User: The target is a DUF305 domain-containing protein from Microbacteriaceae, and the binder is an antibody Fv with a heavy chain (HC) and a light chain (LC). What kind of surface does the antibody face?
Target: MFAQLMIPHHEQAVEMSDDLLAKDGVDQDVVDLATQIKAAQAPEIETMQGWLSDWDATEDGMTGMDHGTGGMMSDDDMMELQDASGADAGALYLTQMIMHHEGAIAMAGAELNDGENADALALAEAIVSSQTGEIAVMNDLLAAR
Starting design: VH: QVQLVQSGAEVKKPGASVKVSCKASGYDFRYFFMSWVRQAPGQGLEWMGVIDPRGDTQYAQKLQGRVTMTTDTSTSTAYMELRSLRSDDTAVYYCARGLSYSPAVWGQGTTVTVSS VL: DIQMTQSPSSLSASVGDRVTITCRASEDVYLQLSWYQQKPGKAPKLLIYAADYLYTGVPSRFSGSGSGTDFTLTISSLQPEDFATYYCQQYFNGPTFGQGTKLEIK

Backbone model:
């Protein structure tokens, strides 16, 4: 199920953003981007959680989503971000979030191919479009460093 | 300014190996993907593989088992080694810093000629 | 592997012409499509990524469109420096290039 896989994926993006936003010495344009990503993804999590509740579905099958497969960051990757500071944390966040977004685009693409629910298809289209644009911004920020 | 400077031309015999270097400057090498692309004489571009910032690699299926891509962050240098060379490996080999998995900024190319 | 087929293989055009080149993927690559320009003896240059994002420094006469399996590169008013070979590349899964389109002066 698209929502069952995408929710933990989004939750990790919020966790990554929270970790970055808690740090001192990160460039303001990276801080601004992390804020924007968190603000965009949190409502999408709520929307998908509402779908699972309405469908009387569980988040079963989340096992393995945390191992970096399909763009998810591993526990070691998350620890590396947690331990980083300043400009290094900004660059690491951008690199990790680019990989993470590519995974989200792949999942949303699968929903666009195979899904039947109009609300899920609309969200999947939005994710492909918005996260493609965010990757472009992240690449520009990373290249400028 | 971003620059990728590759090692010089190589002439090899079938069965040998070649290792091409790609020295990067003008950016923080630690945080970018490095892709390798080759082009046989008169032919199109062929993606060979990529190494990501974590050191993880993905190779073209036809080259799996013959190619190794590595980096040395202390010298900002990427390496591509192709083993068990054949005459159809004759090509110009490019490194390119990627926008994720898509090559963006390219090196000058390294000509590898495989002949008996 | 995802096969990328470009059309046409070659074309002739005059300065000032509007030129379109198409690229078809054997399976869905969503928006993960780039376009490159290559002149003889030179490394390729990225023009467009993510189907329609113009790479930094590329003239605005270049544009991309499409999604899924069908993509188009457009040059709105051909300039003398635009005569080259053009390649598409998908980077969704196991990146692959199209076979190339040679654009020649008429």
């Amino acid at each position: 199920m698209f929502a069952q896989l995408m929710i933990p994926h989004h939750e990790q993006a919020v966790e990554m953003s929270d970790d970055l936003l808690a740090k001192d010495g990160v460039d303001q344009d990276v801080v601004d981007l992390a804020t924007q990503i968190k603000a965009a993804q949190a409502p999408e999590i709520e929307t998908m959680q509402g779908w699972l509740s309405d469908w009387d579905a569980t988040e079963d099958g989340m096992t393995g989503m945390d191992h970096g497969t399909g763009g998810m960051m591993s526990d070691d990757d998350m620890m590396e971000l947690q331990d980083a500071s300043g400009a290094d944390a900004g660059a690491l966040y951008l690199t990790q979030m680019i990989m993470h977004h590519e995974g989200a685009i792949a999942m949303a693409g699968a929903e666009l191919n195979d899904g039947e629910n109009a609300d899920a298809l609309a969200l999947a289209e939005a994710i492909v479009s918005s996260q493609t644009g965010e990757i472009a911004v992240m690449n520009d920020l990373l290249a400028a460093r | 300014q971003v620059q990728l400077v590759q090692s010089g031309a190589e002439v090899k015999k079938p069965g040998a190996s070649v290792k091409v270097s790609c020295k990067a400057s003008g950016y923080d090498f630690r945080y970018f993907f490095m892709s390798w692309v080759r082009q046989a004489p008169g032919q199109g571009l062929e993606w060979m593989g990529v190494i990501d910032p974590r050191g993880d690699t993905q190779y073209a299926q036809k080259l799996q088992g013959r190619v190794t891509m590595t980096t040395d962050t202390s010298t900002s240098t990427a390496y591509m080694e192709l083993r068990s060379l054949r005459s159809d490996d004759t090509a110009v080999y490019y490194c390119a810093r990627g926008l994720s998995y898509s090559p963006a900024v390219w090196g000058q190319g390294t000509t590898v000629t495989v002949s008996s | 592997d995802i096969q990328m087929t470009q059309s046409p293989s070659s074309l002739s055009a005059s300065v000032g012409d509007r030129v379109t080149i198409t690229c078809r993927a054997s399976e869905d690559v969503y928006l993960q499509l780039s376009w490159y320009q290559q002149k003889p003896g030179k490394a390729p240059k990225l023009l467009i990524y993510a189907a329609d994002y113009l790479y930094t420094g590329v003239p605005s006469r270049f544009s991309g469109s499409g999604s899924g399996t069908d993509f188009t590169l457009t040059i709105s008013s051909l300039q003398p420096e635009d005569f080259a070979t053009y390649y598409c590349q998908q980077y969704f899964n196991g990146p692959t290039f199209g076979q190339g389109t040679k654009l020649e002066i008429k």

Reply: Mostly helices, plus one loop. The helical part offers nonpolar residues such as Leu92, Ile98, Met99, Ile105 and Leu142, with acidic ones among them, including Asp77, Asp88, Glu102 and Asp140. The loop contributes Gly71, Met72 and Met73. Structures and gains, losses or ties in binding are all computed here, not measured, so whether any design really binds is unknown. Residues are numbered sequentially along each chain.

User: Start with CDR-H3. Should I prioritize HC L99V when choosing which binders to make?

Reply: Yes, prioritize it; predicted binding rises, and the variant becomes the incumbent. The starting design has no well-defined predicted pose, so Leu99 has no reliable contacts to compare. With the mutation, HC Val99 is modelled against target Asn139. The smaller side chain may fit better there, though that is only an inference.

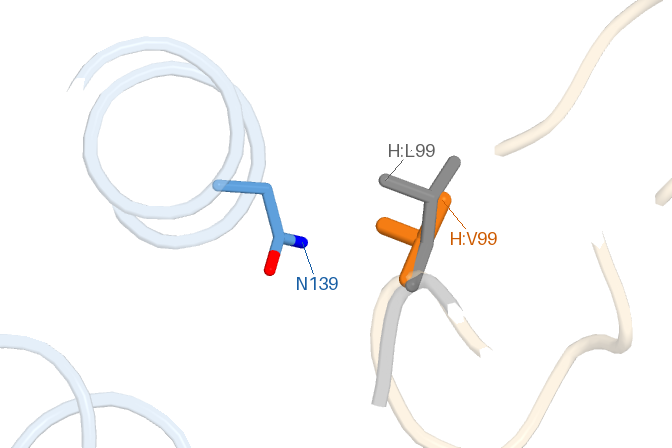
HC L99V in close-up, with the old side chain gray, the new one orange and target Asn139 blue. The close-ups each come from a single predicted structure, whose polar contacts are dashed; only those that persist from model to model count as bonds in the text.

User: Next is a light-chain pair, L31Q in CDR-L1 plus F92Q in CDR-L3. What happens to affinity for the target when both are introduced?

Reply: Predicted affinity falls by a large margin, so the incumbent stays. In the incumbent, LC Leu31 lies against target Ser129 and Thr132, and LC Phe92 against target Gly109. The variant has no dependable modelled pose, so neither glutamine can be assigned a contact. Swapping two nonpolar side chains for polar ones plausibly weakens the packing, but this round can't say which swap matters more.

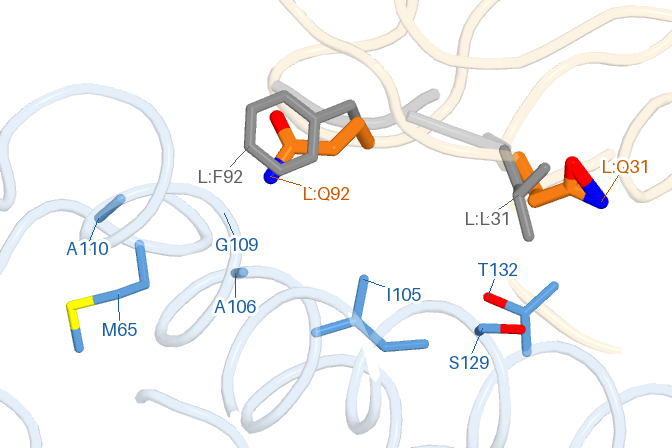
LC L31Q + F92Q laid onto the earlier design's pose, near target Ile105, Gly109, Ser129 and Thr132.

User: Evaluate the effect of HC F33I, in CDR-H1, on the affinity of the binder for the target.

Reply: Predicted affinity decreases sharply, and the mutation is dropped. HC Phe33 sits on target Met99 in the incumbent, and with isoleucine the model no longer settles on a clear interface. Isoleucine is still nonpolar, so the aromatic ring itself probably matters here.

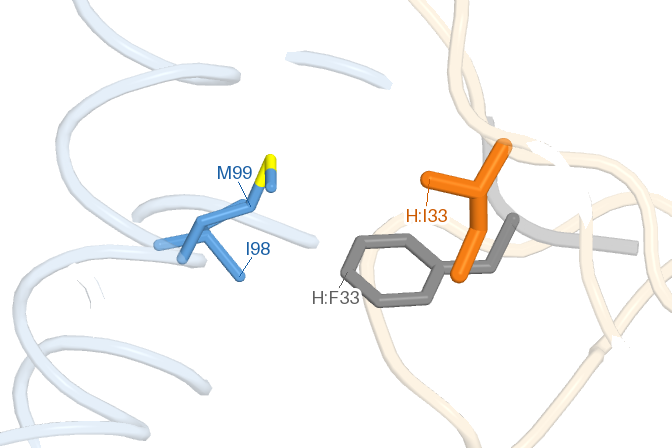
HC F33I in close-up, beside target Ile98 and Met99.

User: Does the HC F32L + Y101F variant, changed in CDR-H1 and CDR-H3, retain less affinity for the target than the incumbent?

Reply: Yes, it is predicted to retain far less, so the incumbent is unchanged. There, HC Phe32 rests on target Leu142 and HC Tyr101 on target Glu102; the variant yields no trustworthy pose. One mutation removes an aromatic ring and the other a hydroxyl group. Either loss could contribute, and the pair can't be separated.

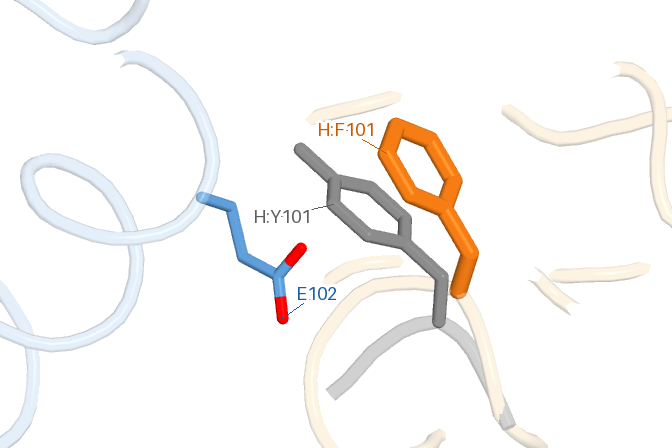
HC Y101F in close-up, beside target Glu102.

User: Would the HC D52S variant, in CDR-H2, outcompete the incumbent for the target?

Reply: No, plausibly it would lose; predicted binding is plainly weaker, and Asp52 is kept. HC Asp52 packs against target Met99 in the incumbent, while the serine version has no reliable placement. No charge pairing with the target is modelled for Asp52, so the contacts don't explain why it is preferred.

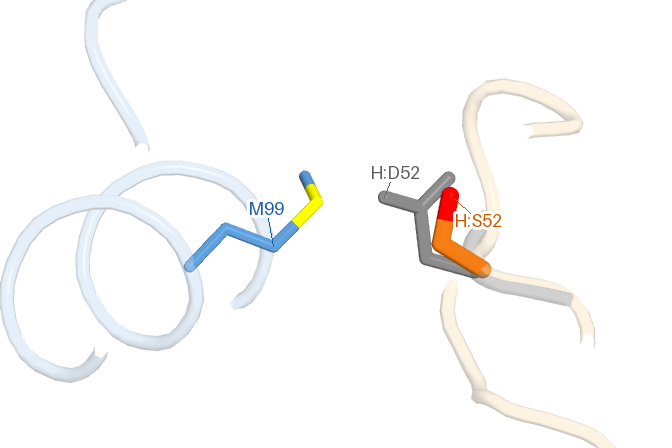
HC D52S in close-up, beside target Met99.

User: Should I prioritize HC R54K, also in CDR-H2, when choosing which binders to make?

Reply: No particular reason; predicted binding is about unchanged, and the incumbent keeps its arginine. The side chain of HC Arg54 hydrogen-bonds to the backbone of target Met72 and packs on target Met99. Lys54 keeps the Met99 contact but exchanges that hydrogen bond for a salt bridge with target Asp77. Elsewhere, HC Arg30 gains a salt bridge with target Asp88 and LC Phe92 touches target Ala106, while LC Leu31 loses target Ser129. These gains and losses may roughly cancel.

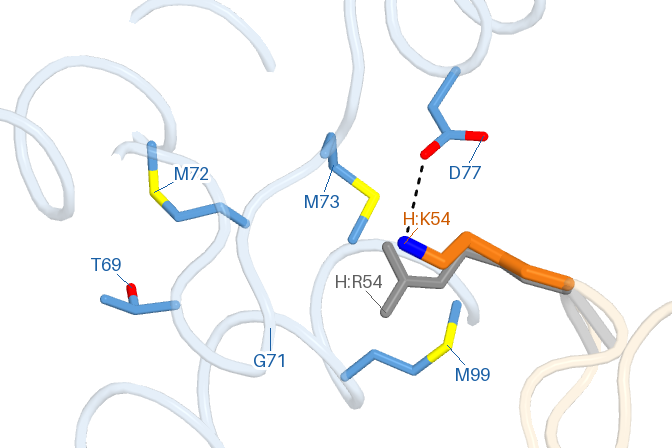
HC R54K in close-up, near target Met72, Asp77 and Met99.

User: What happens to affinity for the target when HC Y31R is introduced into CDR-H1?

Reply: Predicted affinity rises, and Arg31 is carried forward in a new incumbent. HC Tyr31 packs on target Ala91, Leu92, Thr95 and Leu142, and its backbone hydrogen-bonds to Thr95. Arg31 keeps that backbone bond and all the packing except Thr95, and adds a salt bridge with target Asp88. Putting a positive charge by an acidic residue is the likely benefit. HC Arg30 also pairs with Asp88, although HC Asp28 now brings a like charge close to it.

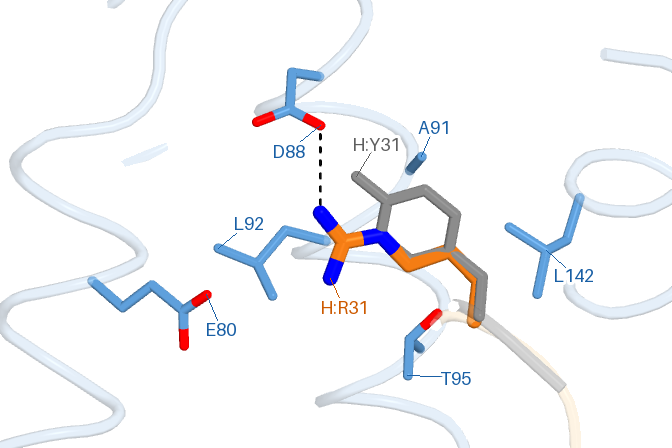
HC Y31R in close-up, near target Asp88, Ala91, Leu92, Thr95 and Leu142.

User: Evaluate the effect of HC V99I + LC L31D on the affinity of the binder for the target.

Reply: Predicted affinity decreases heavily, so neither mutation is kept. In the incumbent, HC Val99 touches target Asn139, and LC Leu31 packs on target Ser129 and Thr132. The variant's modelled pose is too uncertain to assign replacements for those contacts. A charged aspartate is a poor substitute for leucine's nonpolar packing, which may be part of the problem, but the share due to isoleucine is unknown.

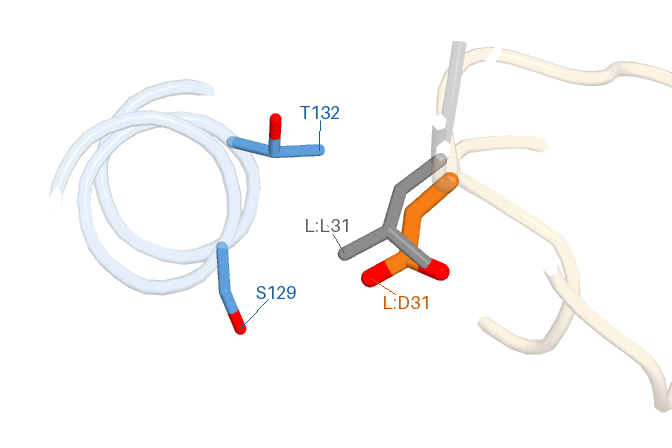
LC L31D in close-up, beside target Ser129 and Thr132.

User: Does the HC R31K variant retain less affinity for the target than the incumbent?

Reply: Yes, much less by prediction, and Arg31 stays. It supplies the salt bridge with target Asp88, packing on target Ala91, Leu92 and Leu142, and the backbone hydrogen bond to target Thr95. With lysine, no clear interface is predicted. Lysine is also positively charged, so charge alone doesn't account for arginine's advantage, and the contacts don't show what does.

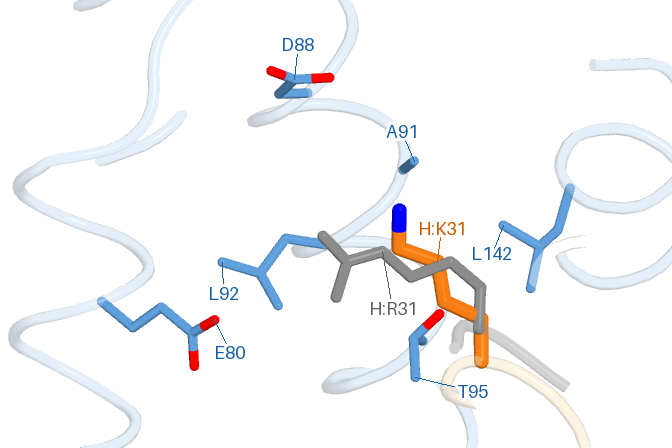
HC R31K in close-up, near target Asp88, Ala91, Leu92, Thr95 and Leu142.

User: Would the HC P53F + LC F92I variant, changed in CDR-H2 and CDR-L3, outcompete the incumbent for the target?

Reply: No, plausibly it would lose, and by a wide predicted margin; the incumbent stands. Its HC Pro53 packs on target Thr95 and Met99, and its LC Phe92 on target Ile105 and Gly109. The double mutant has no firm pose. Phenylalanine may be too large for proline's place, while isoleucine gives up a ring at position 92; the round doesn't divide the blame.

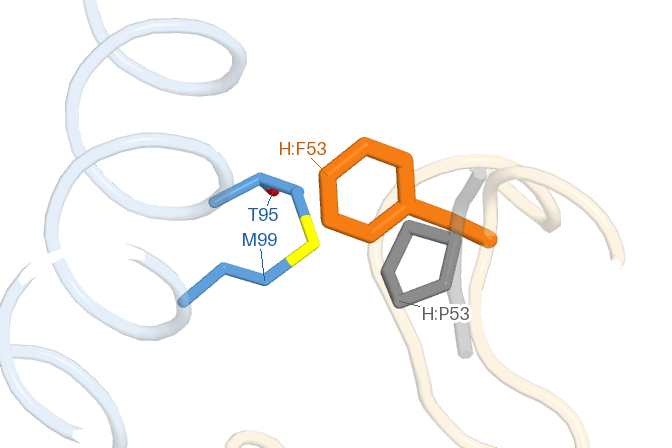
HC P53F laid onto the earlier design's pose, beside target Thr95 and Met99.

User: Should I prioritize HC R31H + R54N when choosing which binders to make?

Reply: No, deprioritize it; predicted binding falls steeply, and both arginines remain. In the incumbent, Arg31 pairs with target Asp88. Arg54 pairs with target Asp77, hydrogen-bonds to the backbone of target Met72 and packs on target Met99. The variant has no well-resolved pose. Asparagine is neutral and histidine is often so, which plausibly weakens the attraction to those aspartates, though the two mutations aren't tested apart.

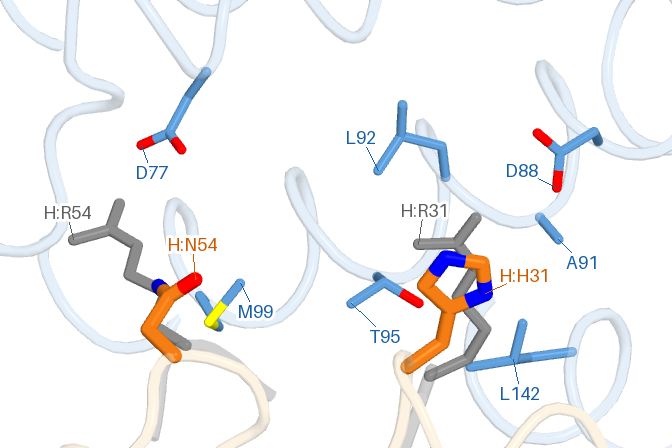
HC R31H + R54N laid onto the earlier design's pose, near target Asp77, Asp88, Met99 and Leu142.

User: What happens to affinity for the target when HC G98S is introduced into CDR-H3?

Reply: Predicted affinity rises, and Ser98 joins the incumbent. The contacts don't explain it: Gly98 and Ser98 both do little more than graze target Asn139. Elsewhere, HC Arg30 loses its salt bridge with target Asp88 and LC Tyr30 loses its packing on target Gly109, while the like charge of HC Asp28 no longer lies close to Asp88.

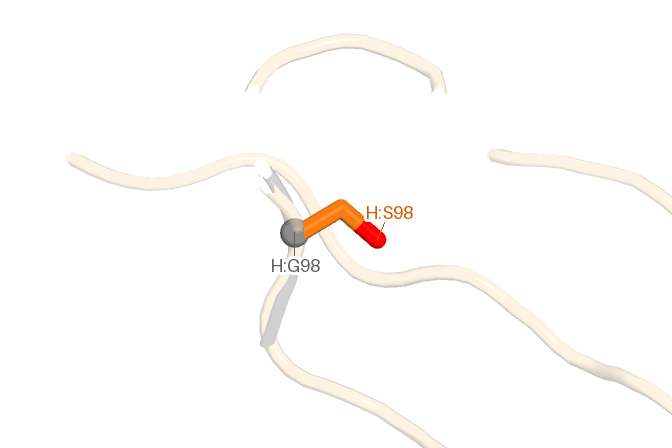
HC G98S in close-up, with no target residue near enough to be drawn.

User: Evaluate the effect of LC Y49R, a framework mutation, on the affinity of the binder for the target.

Reply: Predicted affinity decreases greatly, so Tyr49 remains. Its side chain hydrogen-bonds to the backbone of target Ala136 and to target Asp140, and it packs on Ala136. Arg49 keeps only the packing, with no salt bridge to Asp140 modelled. A charged side chain without a partner, set against nonpolar alanine, is a plausible reason.

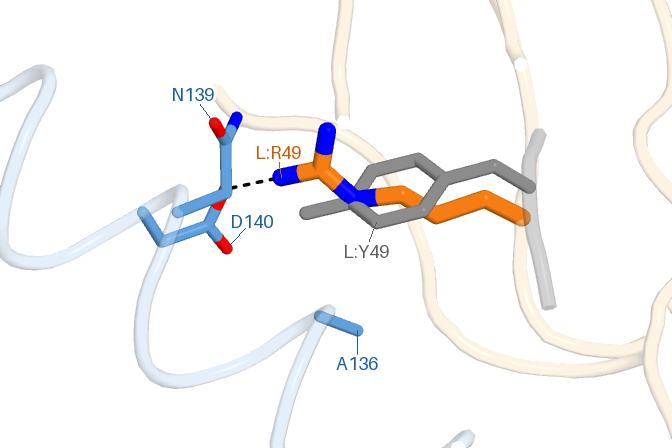
LC Y49R in close-up, near target Ala136, Asn139 and Asp140.

User: Does the LC Q32R + Y49I variant, changed in CDR-L1 and at that framework position, retain less affinity for the target than the incumbent?

Reply: No, it is predicted to hold far more, and both mutations are carried forward. LC Gln32 packs on and hydrogen-bonds to target Thr132. Arg32 keeps both contacts, adds packing on target Ile105 and forms a salt bridge with target Glu102. Ile49, by contrast, loses Tyr49's hydrogen bonds and only skims target Ala136. The new charge pairing is the likelier source of the gain, but the mutations come together, so that remains an inference.

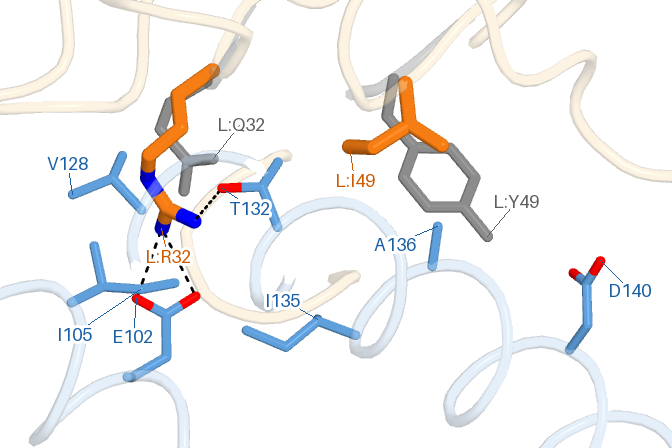
LC Q32R + Y49I in close-up, near target Glu102, Ile105, Thr132, Ala136 and Asp140.

User: Would the HC V99L variant outcompete the incumbent for the target?

Reply: No, plausibly it would lose; predicted binding is plainly weaker, and Val99 stays. Both side chains pack on target Asn139, so the listed contacts don't separate them. Leucine's larger size may suit this spot less well.

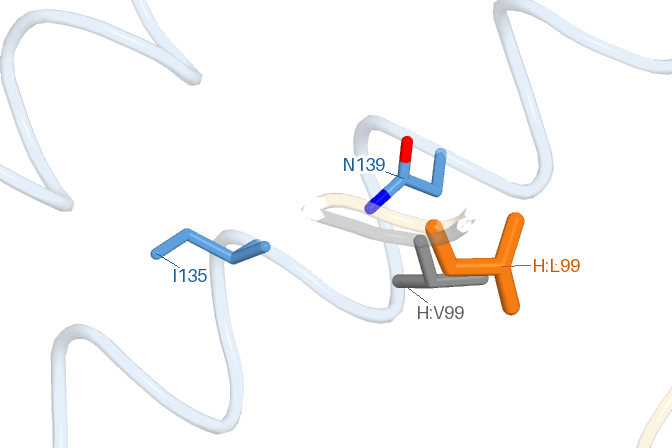
HC V99L in close-up, beside target Ile135 and Asn139.

User: Which design is the overall best, then?

Reply: The one carrying HC Y31R, G98S and L99V with LC Q32R and Y49I. It is predicted to bind far better than the starting design, and its modelled interface is now well defined.
Final design: VH: QVQLVQSGAEVKKPGASVKVSCKASGYDFRRFFMSWVRQAPGQGLEWMGVIDPRGDTQYAQKLQGRVTMTTDTSTSTAYMELRSLRSDDTAVYYCARSVSYSPAVWGQGTTVTVSS VL: DIQMTQSPSSLSASVGDRVTITCRASEDVYLRLSWYQQKPGKAPKLLIIAADYLYTGVPSRFSGSGSGTDFTLTISSLQPEDFATYYCQQYFNGPTFGQGTKLEIK

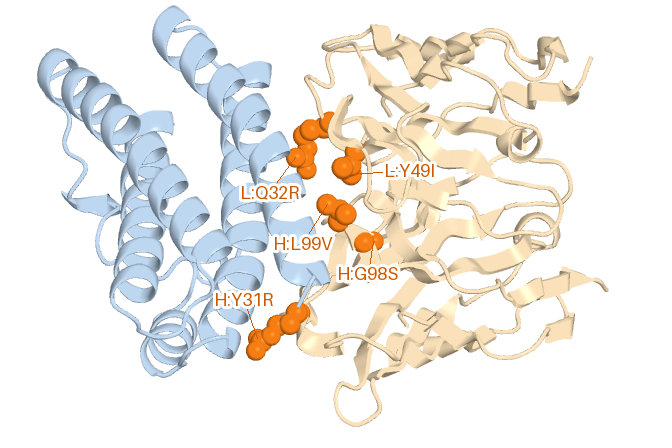
The whole final complex, with the target pale blue, the binder pale orange and the side chains that differ from the start shown as orange spheres.

User: What does this target want from a binder?

Reply: The predictions favor positive charge opposite its acidic residues, set among nonpolar and aromatic packing. HC position 31 favors arginine, which pairs with target Asp88; lysine does much worse there. HC position 54 accepts arginine or lysine near target Asp77. Arginine at LC position 32, facing target Glu102, looks valuable, although it was only tried alongside Y49I.

For packing, keep HC Phe33 on target Ile98 and Met99, and HC Val99 by target Asn139. HC Asp52 and Ser98 are also favored, for reasons the contacts leave open. The case is more tentative for HC Phe32, Pro53 and Tyr101 and for LC Leu31 and Phe92, since their replacements were tested only in pairs. HC Ser100, which hydrogen-bonds to target Glu102, and LC Tyr53 and Thr56, which do so to target Asp140, are sensible to keep but untested.

Avoid arginine at LC position 49, where isoleucine is acceptable at least beside Arg32. Be wary of polar or acidic replacements for LC Leu31, and of giving up the ring at HC position 33.